Our target is a CAAX protease from Archangiaceae: MSPSDTPRVLIGRYRWNVALSMSLCGPLGYLEVAFRNSLHEALTASKGTPTWYDLTPAWLSSREQRAIAAAKTELGNRGMPLEPGRLVAELSFGFWTSLLSRSYEQVIWPWLLKPVFPHMPRRERTRQRVADRMHQVRKLRNRVFHHEPIWRWPDLPQRYAELGETIGWFEPELSRILPDAHTFNEVHARGSTAFEVDVR

We start from this 78-residue minibinder: DLLESLLKQIFKLLKRIFKRLKEIFELIFDYLTGGDDDDGDDDDFDYEEFNNLADDLKDEIDDLKYTYDAYIFVAKQQ

Predicted complex (target, then binder):
Amino acid sequence: MSPSDTPRVLIGRYRWNVALSMSLCGPLGYLEVAFRNSLHEALTASKGTPTWYDLTPAWLSSREQRAIAAAKTELGNRGMPLEPGRLVAELSFGFWTSLLSRSYEQVIWPWLLKPVFPHMPRRERTRQRVADRMHQVRKLRNRVFHHEPIWRWPDLPQRYAELGETIGWFEPELSRILPDAHTFNEVHARGSTAFEVDVR
Amino acid sequence: DLLESLLKQIFKLLKRIFKRLKEIFELIFDYLTGGDDDDGDDDDFDYEEFNNLADDLKDEIDDLKYTYDAYIFVAKQQ
């Protein structure tokens, strides 16, 4: 931030950030749901039960087990039944991306990579490549959903392109016709000056 | 309003930075104290998790610098 910036410029950047974030909410929301559902379905098939998180002996690390316990407590506090669909929906994006950690490399990913990411090119379909991509997506998603600054990231257009590519790992047709492509590109191209207003 | 909003963001960023530092300490502590008894498993330090936490911390520090500068600038205009 330059010390010479005026309140009009600062407000313009804030408003621009809101517009950028709104243009990303749809694609990010889709990706989160697609990843969660694909992983849950693949785990259900692989482990033979929709309650794969309760198997004995436990295959989840203690951090993930604590997240499961916390989700169960939250549903109980709200009087909700502990059905797999409800529990899965209660778990954060961070829980699902935590399953990409190196500790799970040999536990699930040798047989889950293809079912979870059916349209990811085979040459690139590794746990590490997916983990690296999902870390960057999670950073963007967290800022967007909390309305935090993304406008300062010089690689934002590339992150948007990678988001579309990642969506394509689940649904290639949606990646091709991403409905907000013109919205993000237009908003980003306009710059923060298009969003400045006089404070009178 | 703007000054108050910037101040709230500064405190929010400070809390997140502290959380990241705590997570990094826990990762190091778990490596130094855990895993020695696990059968057949080499306990390599989790450089992927460390790099992810460091990446988050870097962004949060950059945002704090920016937000602090904006706060000081706006405060001096009043």

The site includes the target's N-terminal stretch, with Met1, Pro3 and Leu10, and a largely basic surface running through Arg127, His135, Lys139, Arg143 and Arg152. The binder has two helices, and the second makes most of the starting contacts. Mutations always refer to the binder, and their contact partners to the target. Every structure and outcome here is computed, and none is measured.

## Trial 1: Y66D

Our template, the best design so far, is the starting sequence. Its Tyr66 rests against target Met1, Trp151 and Arg152 and hydrogen-bonds to Arg13. Y66D is predicted to be severely damaging. No reliable pose emerges, suggesting that a lone carboxylate cannot replace the ring's contacts in this setting.

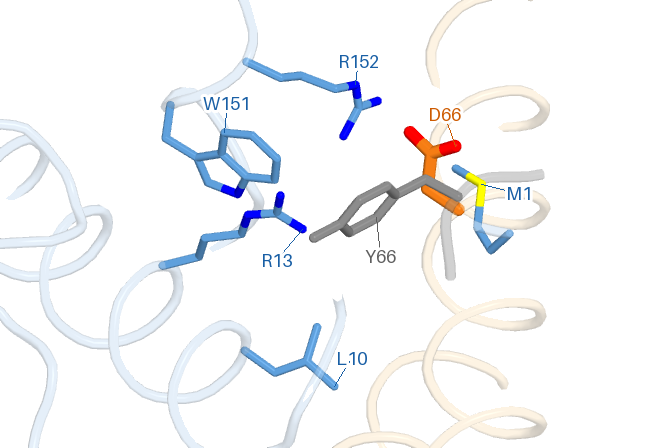
Y66D, with the old side chain gray, the new one orange, and target Met1, Leu10, Arg13, Trp151 and Arg152 blue. Dashes in these pictures mark polar contacts in a single prediction; the text goes by what most predictions agree on, which may be fewer bonds.

## Trial 2: R16K+F73M

Binder Arg16 pairs with target Glu148, while Phe73 lies against Pro3, Asp5 and Thr6. The pair of mutations is predicted to be advantageous, giving a new template. Lys16 keeps the salt bridge, Met73 meets Met1 and Thr6, and binder Gln77 gains a hydrogen bond to Pro3's backbone. Flexible methionine may fit better, though neither mutation is tested alone.

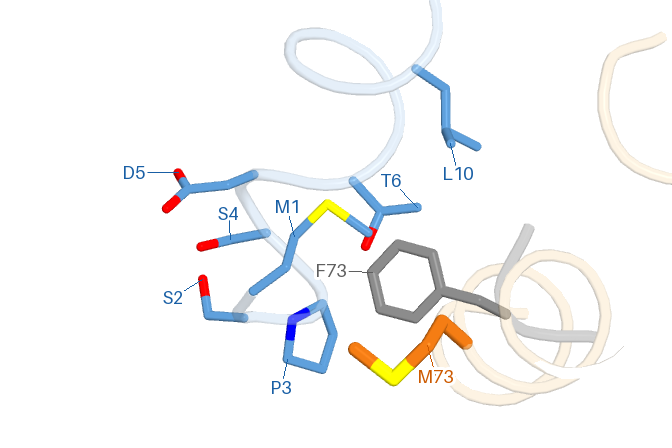
F73M beside target Met1, Pro3, Asp5 and Thr6.

## Trial 3: K16A+E49P

Binder Lys16 and Glu49 form salt bridges with target Glu148 and Arg63, respectively. Replacing both is predicted to be highly damaging, and the binder cannot be placed with confidence. Both charges disappear, and proline may also distort the second helix.

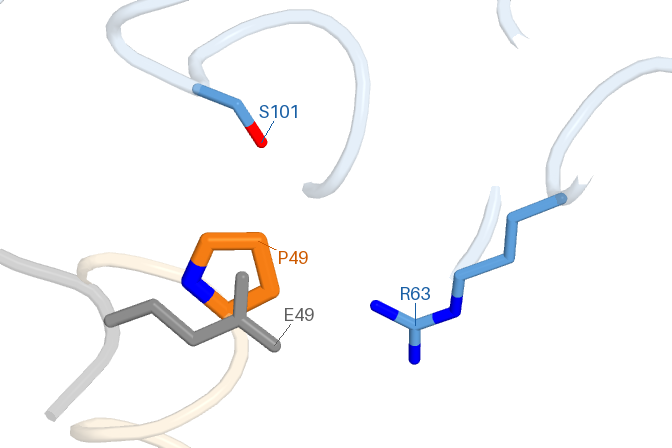
E49P with target Arg63 and Ser101.

## Trial 4: E48R+D59N+Y66Q+Q77E

Glu48 and Asp59 pair with target Arg127 and Lys139. Tyr66 contacts Arg13, Trp151 and Arg152, and Gln77 touches Pro3. This set is predicted to be very damaging, leaving no trustworthy pose. Repulsion from Arg127 could contribute, but we cannot separate the four effects.

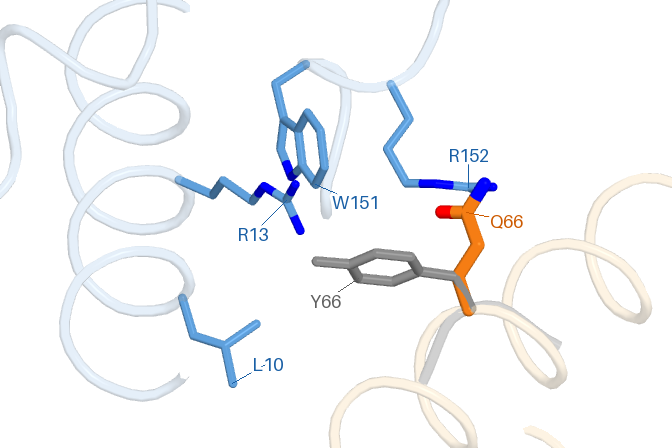
Y66Q, overlaid on the earlier pose, with target Leu10, Arg13, Trp151 and Arg152.

## Trial 5: D56T+A70R

Asp56 only grazes target His135 and Lys139, as Ala70 does Leu10. Mutating them is predicted to be strongly damaging. The pose becomes uncertain, perhaps because removing an acid and adding a bulky cation suits this basic site poorly.

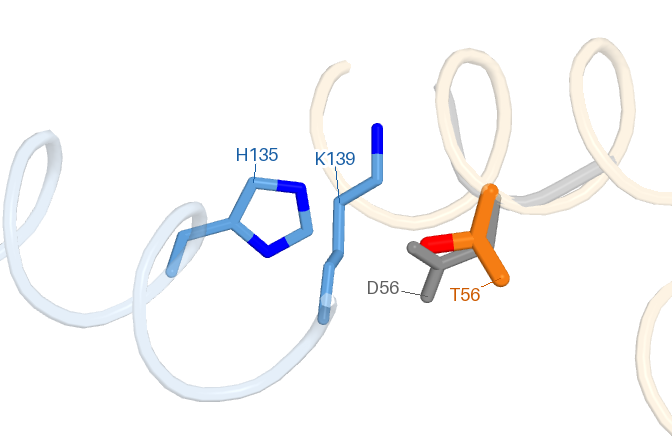
D56T, overlaid on the earlier pose, with target His135 and Lys139.

## Trial 6: N52F

Now take binder Asn52, which leans on target His135. Phenylalanine here is predicted to be highly advantageous, and we carry it forward. The ring keeps His135 and also reaches Ala131 and Asp132. Because this mutation stands alone, it earns the credit, probably by covering more of the target helix.

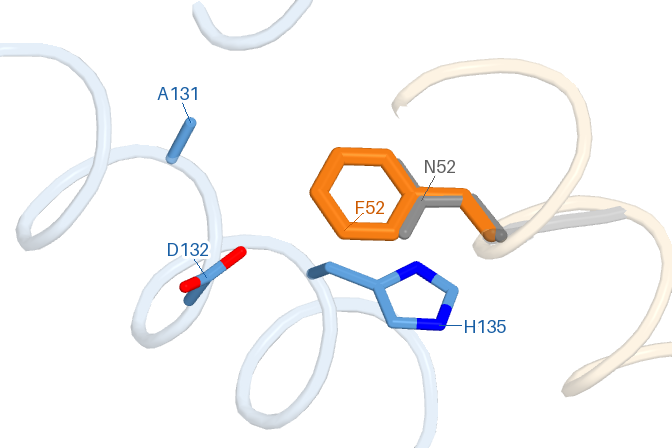
N52F against target Ala131, Asp132 and His135.

## Trial 7: D55M

Asp55 hydrogen-bonds to target His135 and Gln136 and forms a salt bridge with Lys139. The mutation is predicted to be damaging. Methionine merely brushes Gln136 and Lys139, and binder Phe45 loses a backbone hydrogen bond to Arg102. Binder Asp56 picks up a bond to His135, apparently too little to replace the polar network.

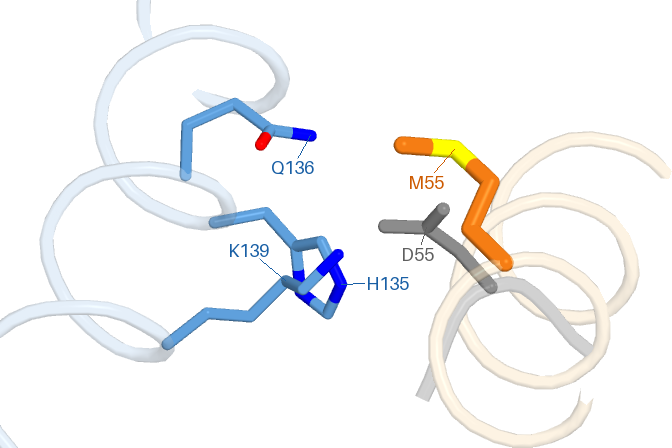
D55M with target His135, Gln136 and Lys139.

## Trial 8: L2Y+E48N+Y66H+A70V

Leu2 touches target Pro7, and Ala70 touches Leu10. Glu48 pairs with Arg127 but sits near acidic Asp132, while Tyr66 still meets Arg13, Trp151 and Arg152. Together, the mutations are predicted to be severely damaging. Without a dependable pose, we can only suspect the lost acid and the smaller ring at 66.

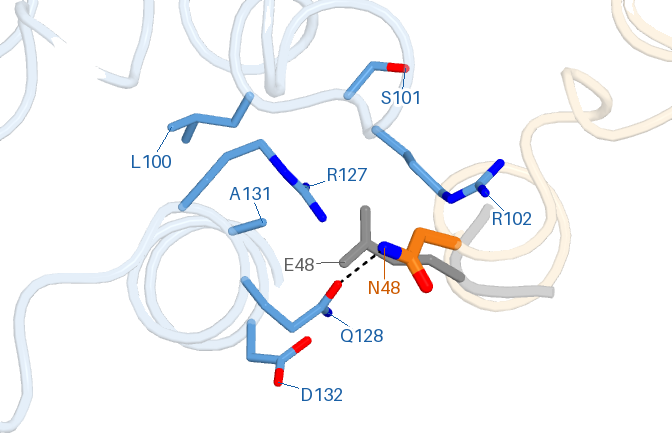
E48N near target Arg102, Arg127 and Asp132.

## Trial 9: D46S+E48V+F52M+D56N

Asp46 skims target Arg102, and Asp56 skims His135, Arg138 and Lys139. Glu48 pairs with Arg127, and Phe52 covers Ala131, Asp132 and His135. The combination is predicted to be very damaging, with no convincing placement. Removing three acids and the ring plausibly costs both attraction and packing.

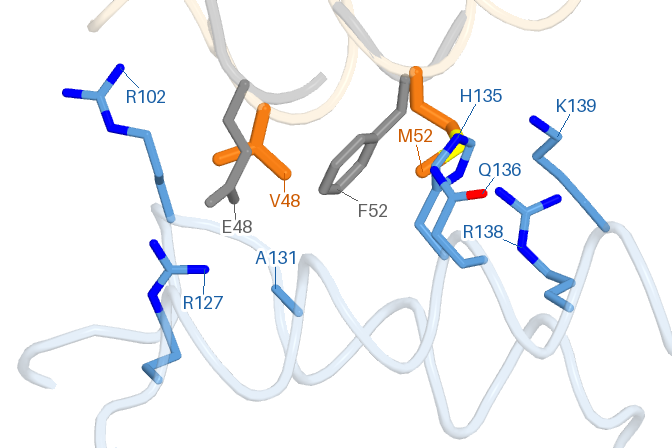
E48V+F52M, overlaid on the earlier pose, near target Arg102, Arg127, Ala131 and His135.

## Trial 10: D63L+Y66D+A70D+Q77S

Asp63 pairs with target Arg143 and Arg152, and Tyr66 contacts Arg13, Trp151 and Arg152. Ala70 touches Leu10, while Gln77 hydrogen-bonds to Pro3 and Thr6. This set is predicted to be advantageous and becomes the template.

Leu63 settles against target Arg143, Glu148 and Pro149, and Ser77 against Pro3 and Thr6. Asp66 pairs with Arg152, Asp70 with Arg13 and Arg152, and binder Asp59 shifts its salt bridge from Lys139 to Arg143. Remember that Y66D alone fares very badly. Its companions seem to compensate, perhaps by moving negative charge along the helix rather than crowding it at 63 and 66.

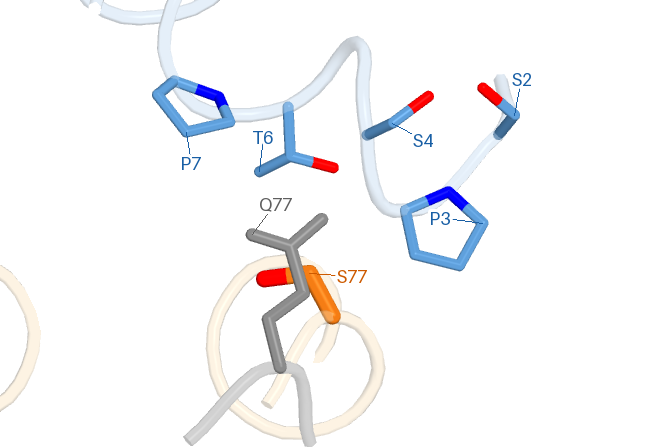
Q77S beside target Pro3, Thr6 and Pro7.

## Trial 11: D46Q+V74N

In the binder's loop, Asp46 now pairs with target Arg102, while Val74, on the second helix, lightly touches Thr6 and Leu10. These mutations are predicted to be damaging. Asn74 meets Leu10, but Gln46 finds no lasting partner and binder Asp44 loses its backbone bond to Arg102. A looser loop may be responsible.

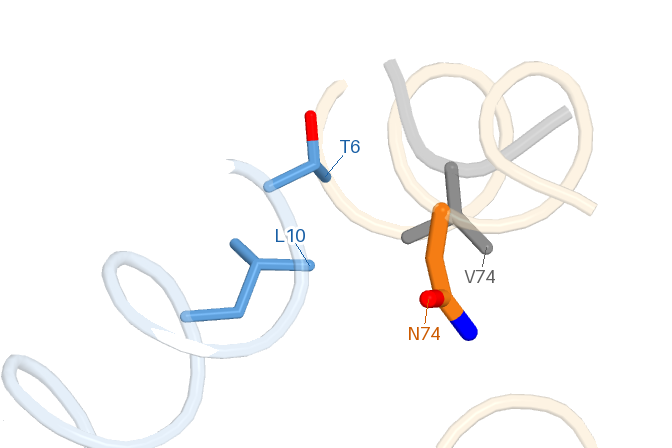
V74N with target Thr6 and Leu10.

## Trial 12: L63R+M73W

Leu63 sits against target Arg143, Glu148 and Pro149, and Met73 against Met1 and Leu10. Enlarging both is predicted to be strongly damaging. Yet binder Arg63 pairs with Glu148, and Trp73 spans Met1, Val9, Leu10 and Arg13. Repulsion from nearby target Arg143, or tryptophan's bulk, may outweigh those gains.

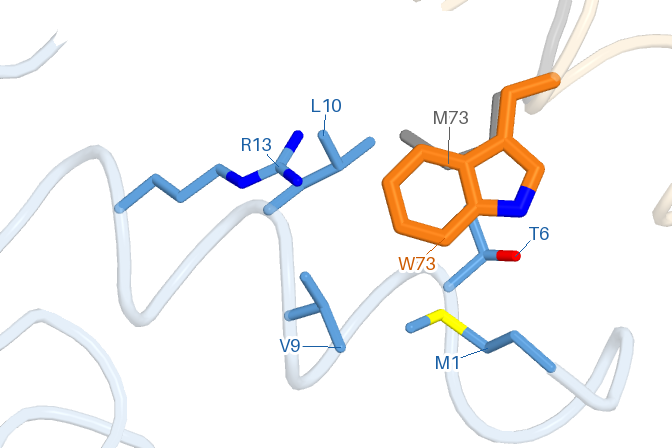
M73W among target Met1, Val9, Leu10 and Arg13.

## Trial 13: F52Y+D59Y

Phe52 covers target Ala131, Asp132 and His135, while Asp59 touches Lys139 and pairs with Arg143. Two tyrosines are predicted to be highly damaging. Tyr52 adds hydrogen bonds to Asp132, and Tyr59 reaches Trp153 and Arg159. However, binder positions 56 and 59 lose salt bridges to Arg138 and Arg143, and Leu63 loses packing, which may matter more.

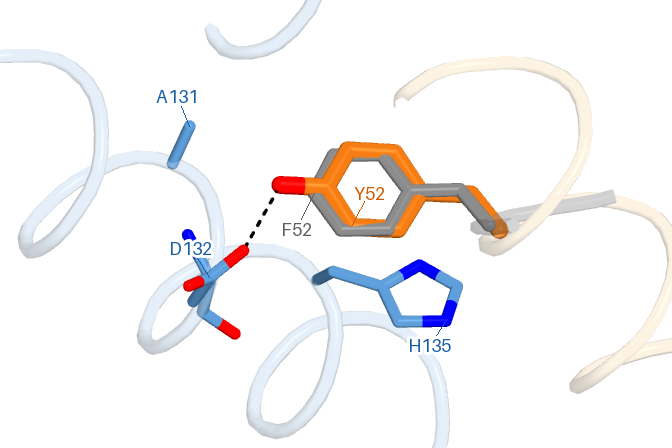
F52Y with target Ala131, Asp132 and His135.

## Trial 14: D44E+D46N

Both loop residues hold target Arg102, Asp44 through a backbone hydrogen bond and Asp46 through a salt bridge. The mutations are predicted to be tolerated, with little change, so the template stays. Glu44 takes over the salt bridge as Asn46 makes only faint contact, apparently an even trade.

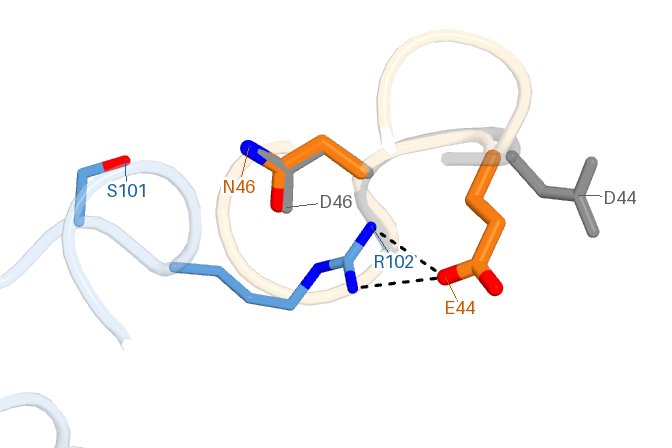
D44E+D46N beside target Ser101 and Arg102.

## Trial 15: Y47E

Binder Tyr47 has no persistent target partner. Glutamate is predicted to be tolerated but neutral, and is not kept. It only grazes target Arg102, so its charge probably contributes little.

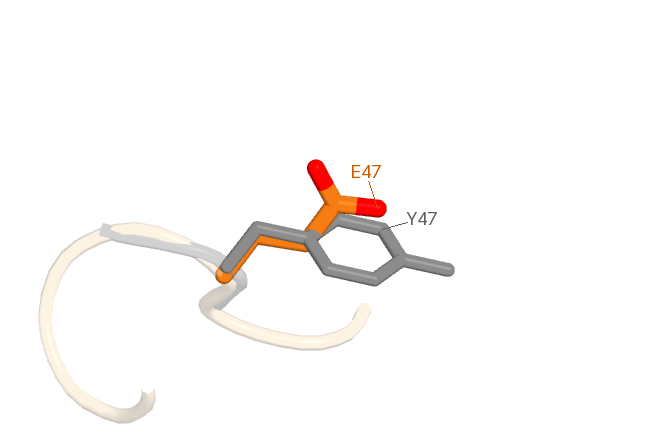
Y47E, with no target residue near enough to draw.

## Trial 16: L63N

We return to Leu63, against target Arg143, Glu148 and Pro149. Asparagine is predicted to be tolerated, about level with the template, which we retain. It keeps the Arg143 contact and hydrogen-bonds to Glu148, suggesting that this position need not be hydrophobic.

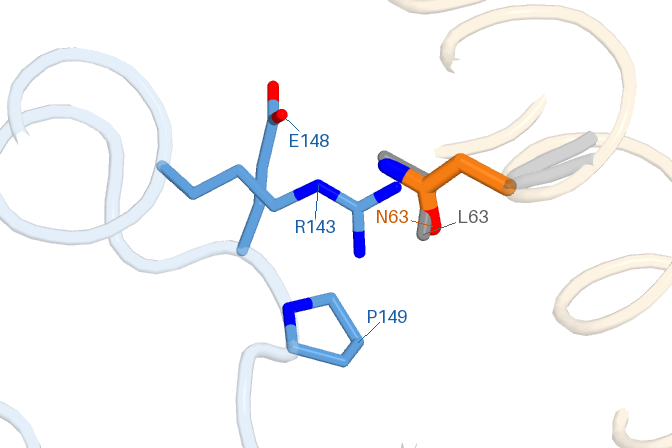
L63N with target Arg143, Glu148 and Pro149.

## Trial 17: S5F+V74Y

Ser5 has no stable contact, and Val74 scarcely reaches target Thr6 and Leu10. The two aromatics are predicted to be advantageous and enter the template. Phe5 meets Tyr14 and His147, Tyr74 covers Pro7, Leu10 and Ile11, and binder Leu2 gains Leu10, Ile11 and Tyr14. Burying this nonpolar patch probably helps, though we cannot divide the credit.

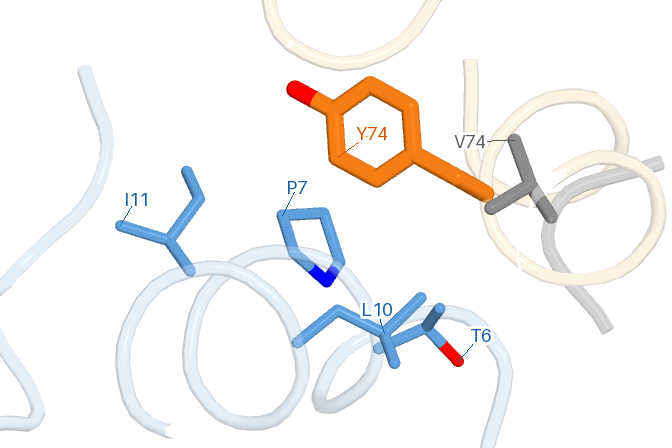
V74Y against target Thr6, Pro7, Leu10 and Ile11.

## What this target asks for

The best design overall is: DLLEFLLKQIFKLLKKIFKRLKEIFELIFDYLTGGDDDDGDDDDFDYEEFNFLADDLKDEIDLLKDTYDDYIMYAKSQ

It carries S5F+R16K+N52F+D63L+Y66D+A70D+F73M+V74Y+Q77S and is predicted to be far better than the start, with a confidently modelled interface.

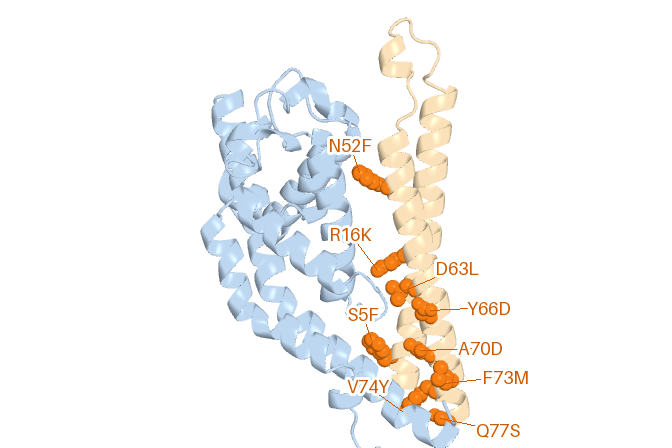
The final complex, with the target pale blue, the binder pale orange and side chains that differ from the start as orange spheres.

The predictions favor acids along the second helix facing the target's basic residues: Glu48 to Arg127, Glu49 to Arg63, Asp55 to Lys139, Asp56 to Arg138, Asp59 to Arg143, and Asp66 and Asp70 to Arg152. Of these, only Asp55 has its value shown by a single mutation. They also favor phenylalanine at binder position 52, the clearest individual gain, and an uncharged leucine or asparagine at 63. Evidence from paired mutations supports aromatics at 5 and 74 and methionine at 73 against the target's N-terminal stretch, along with a loop acid near target Arg102.

They argue against stripping out the acids, or replacing Tyr66 without compensating changes nearby. Proline at 49 and arginine at 48, 63 or 70 also look risky, though each appears only in combination. And extra contacts deserve caution when they cost salt bridges or bring positive charge to this basic surface.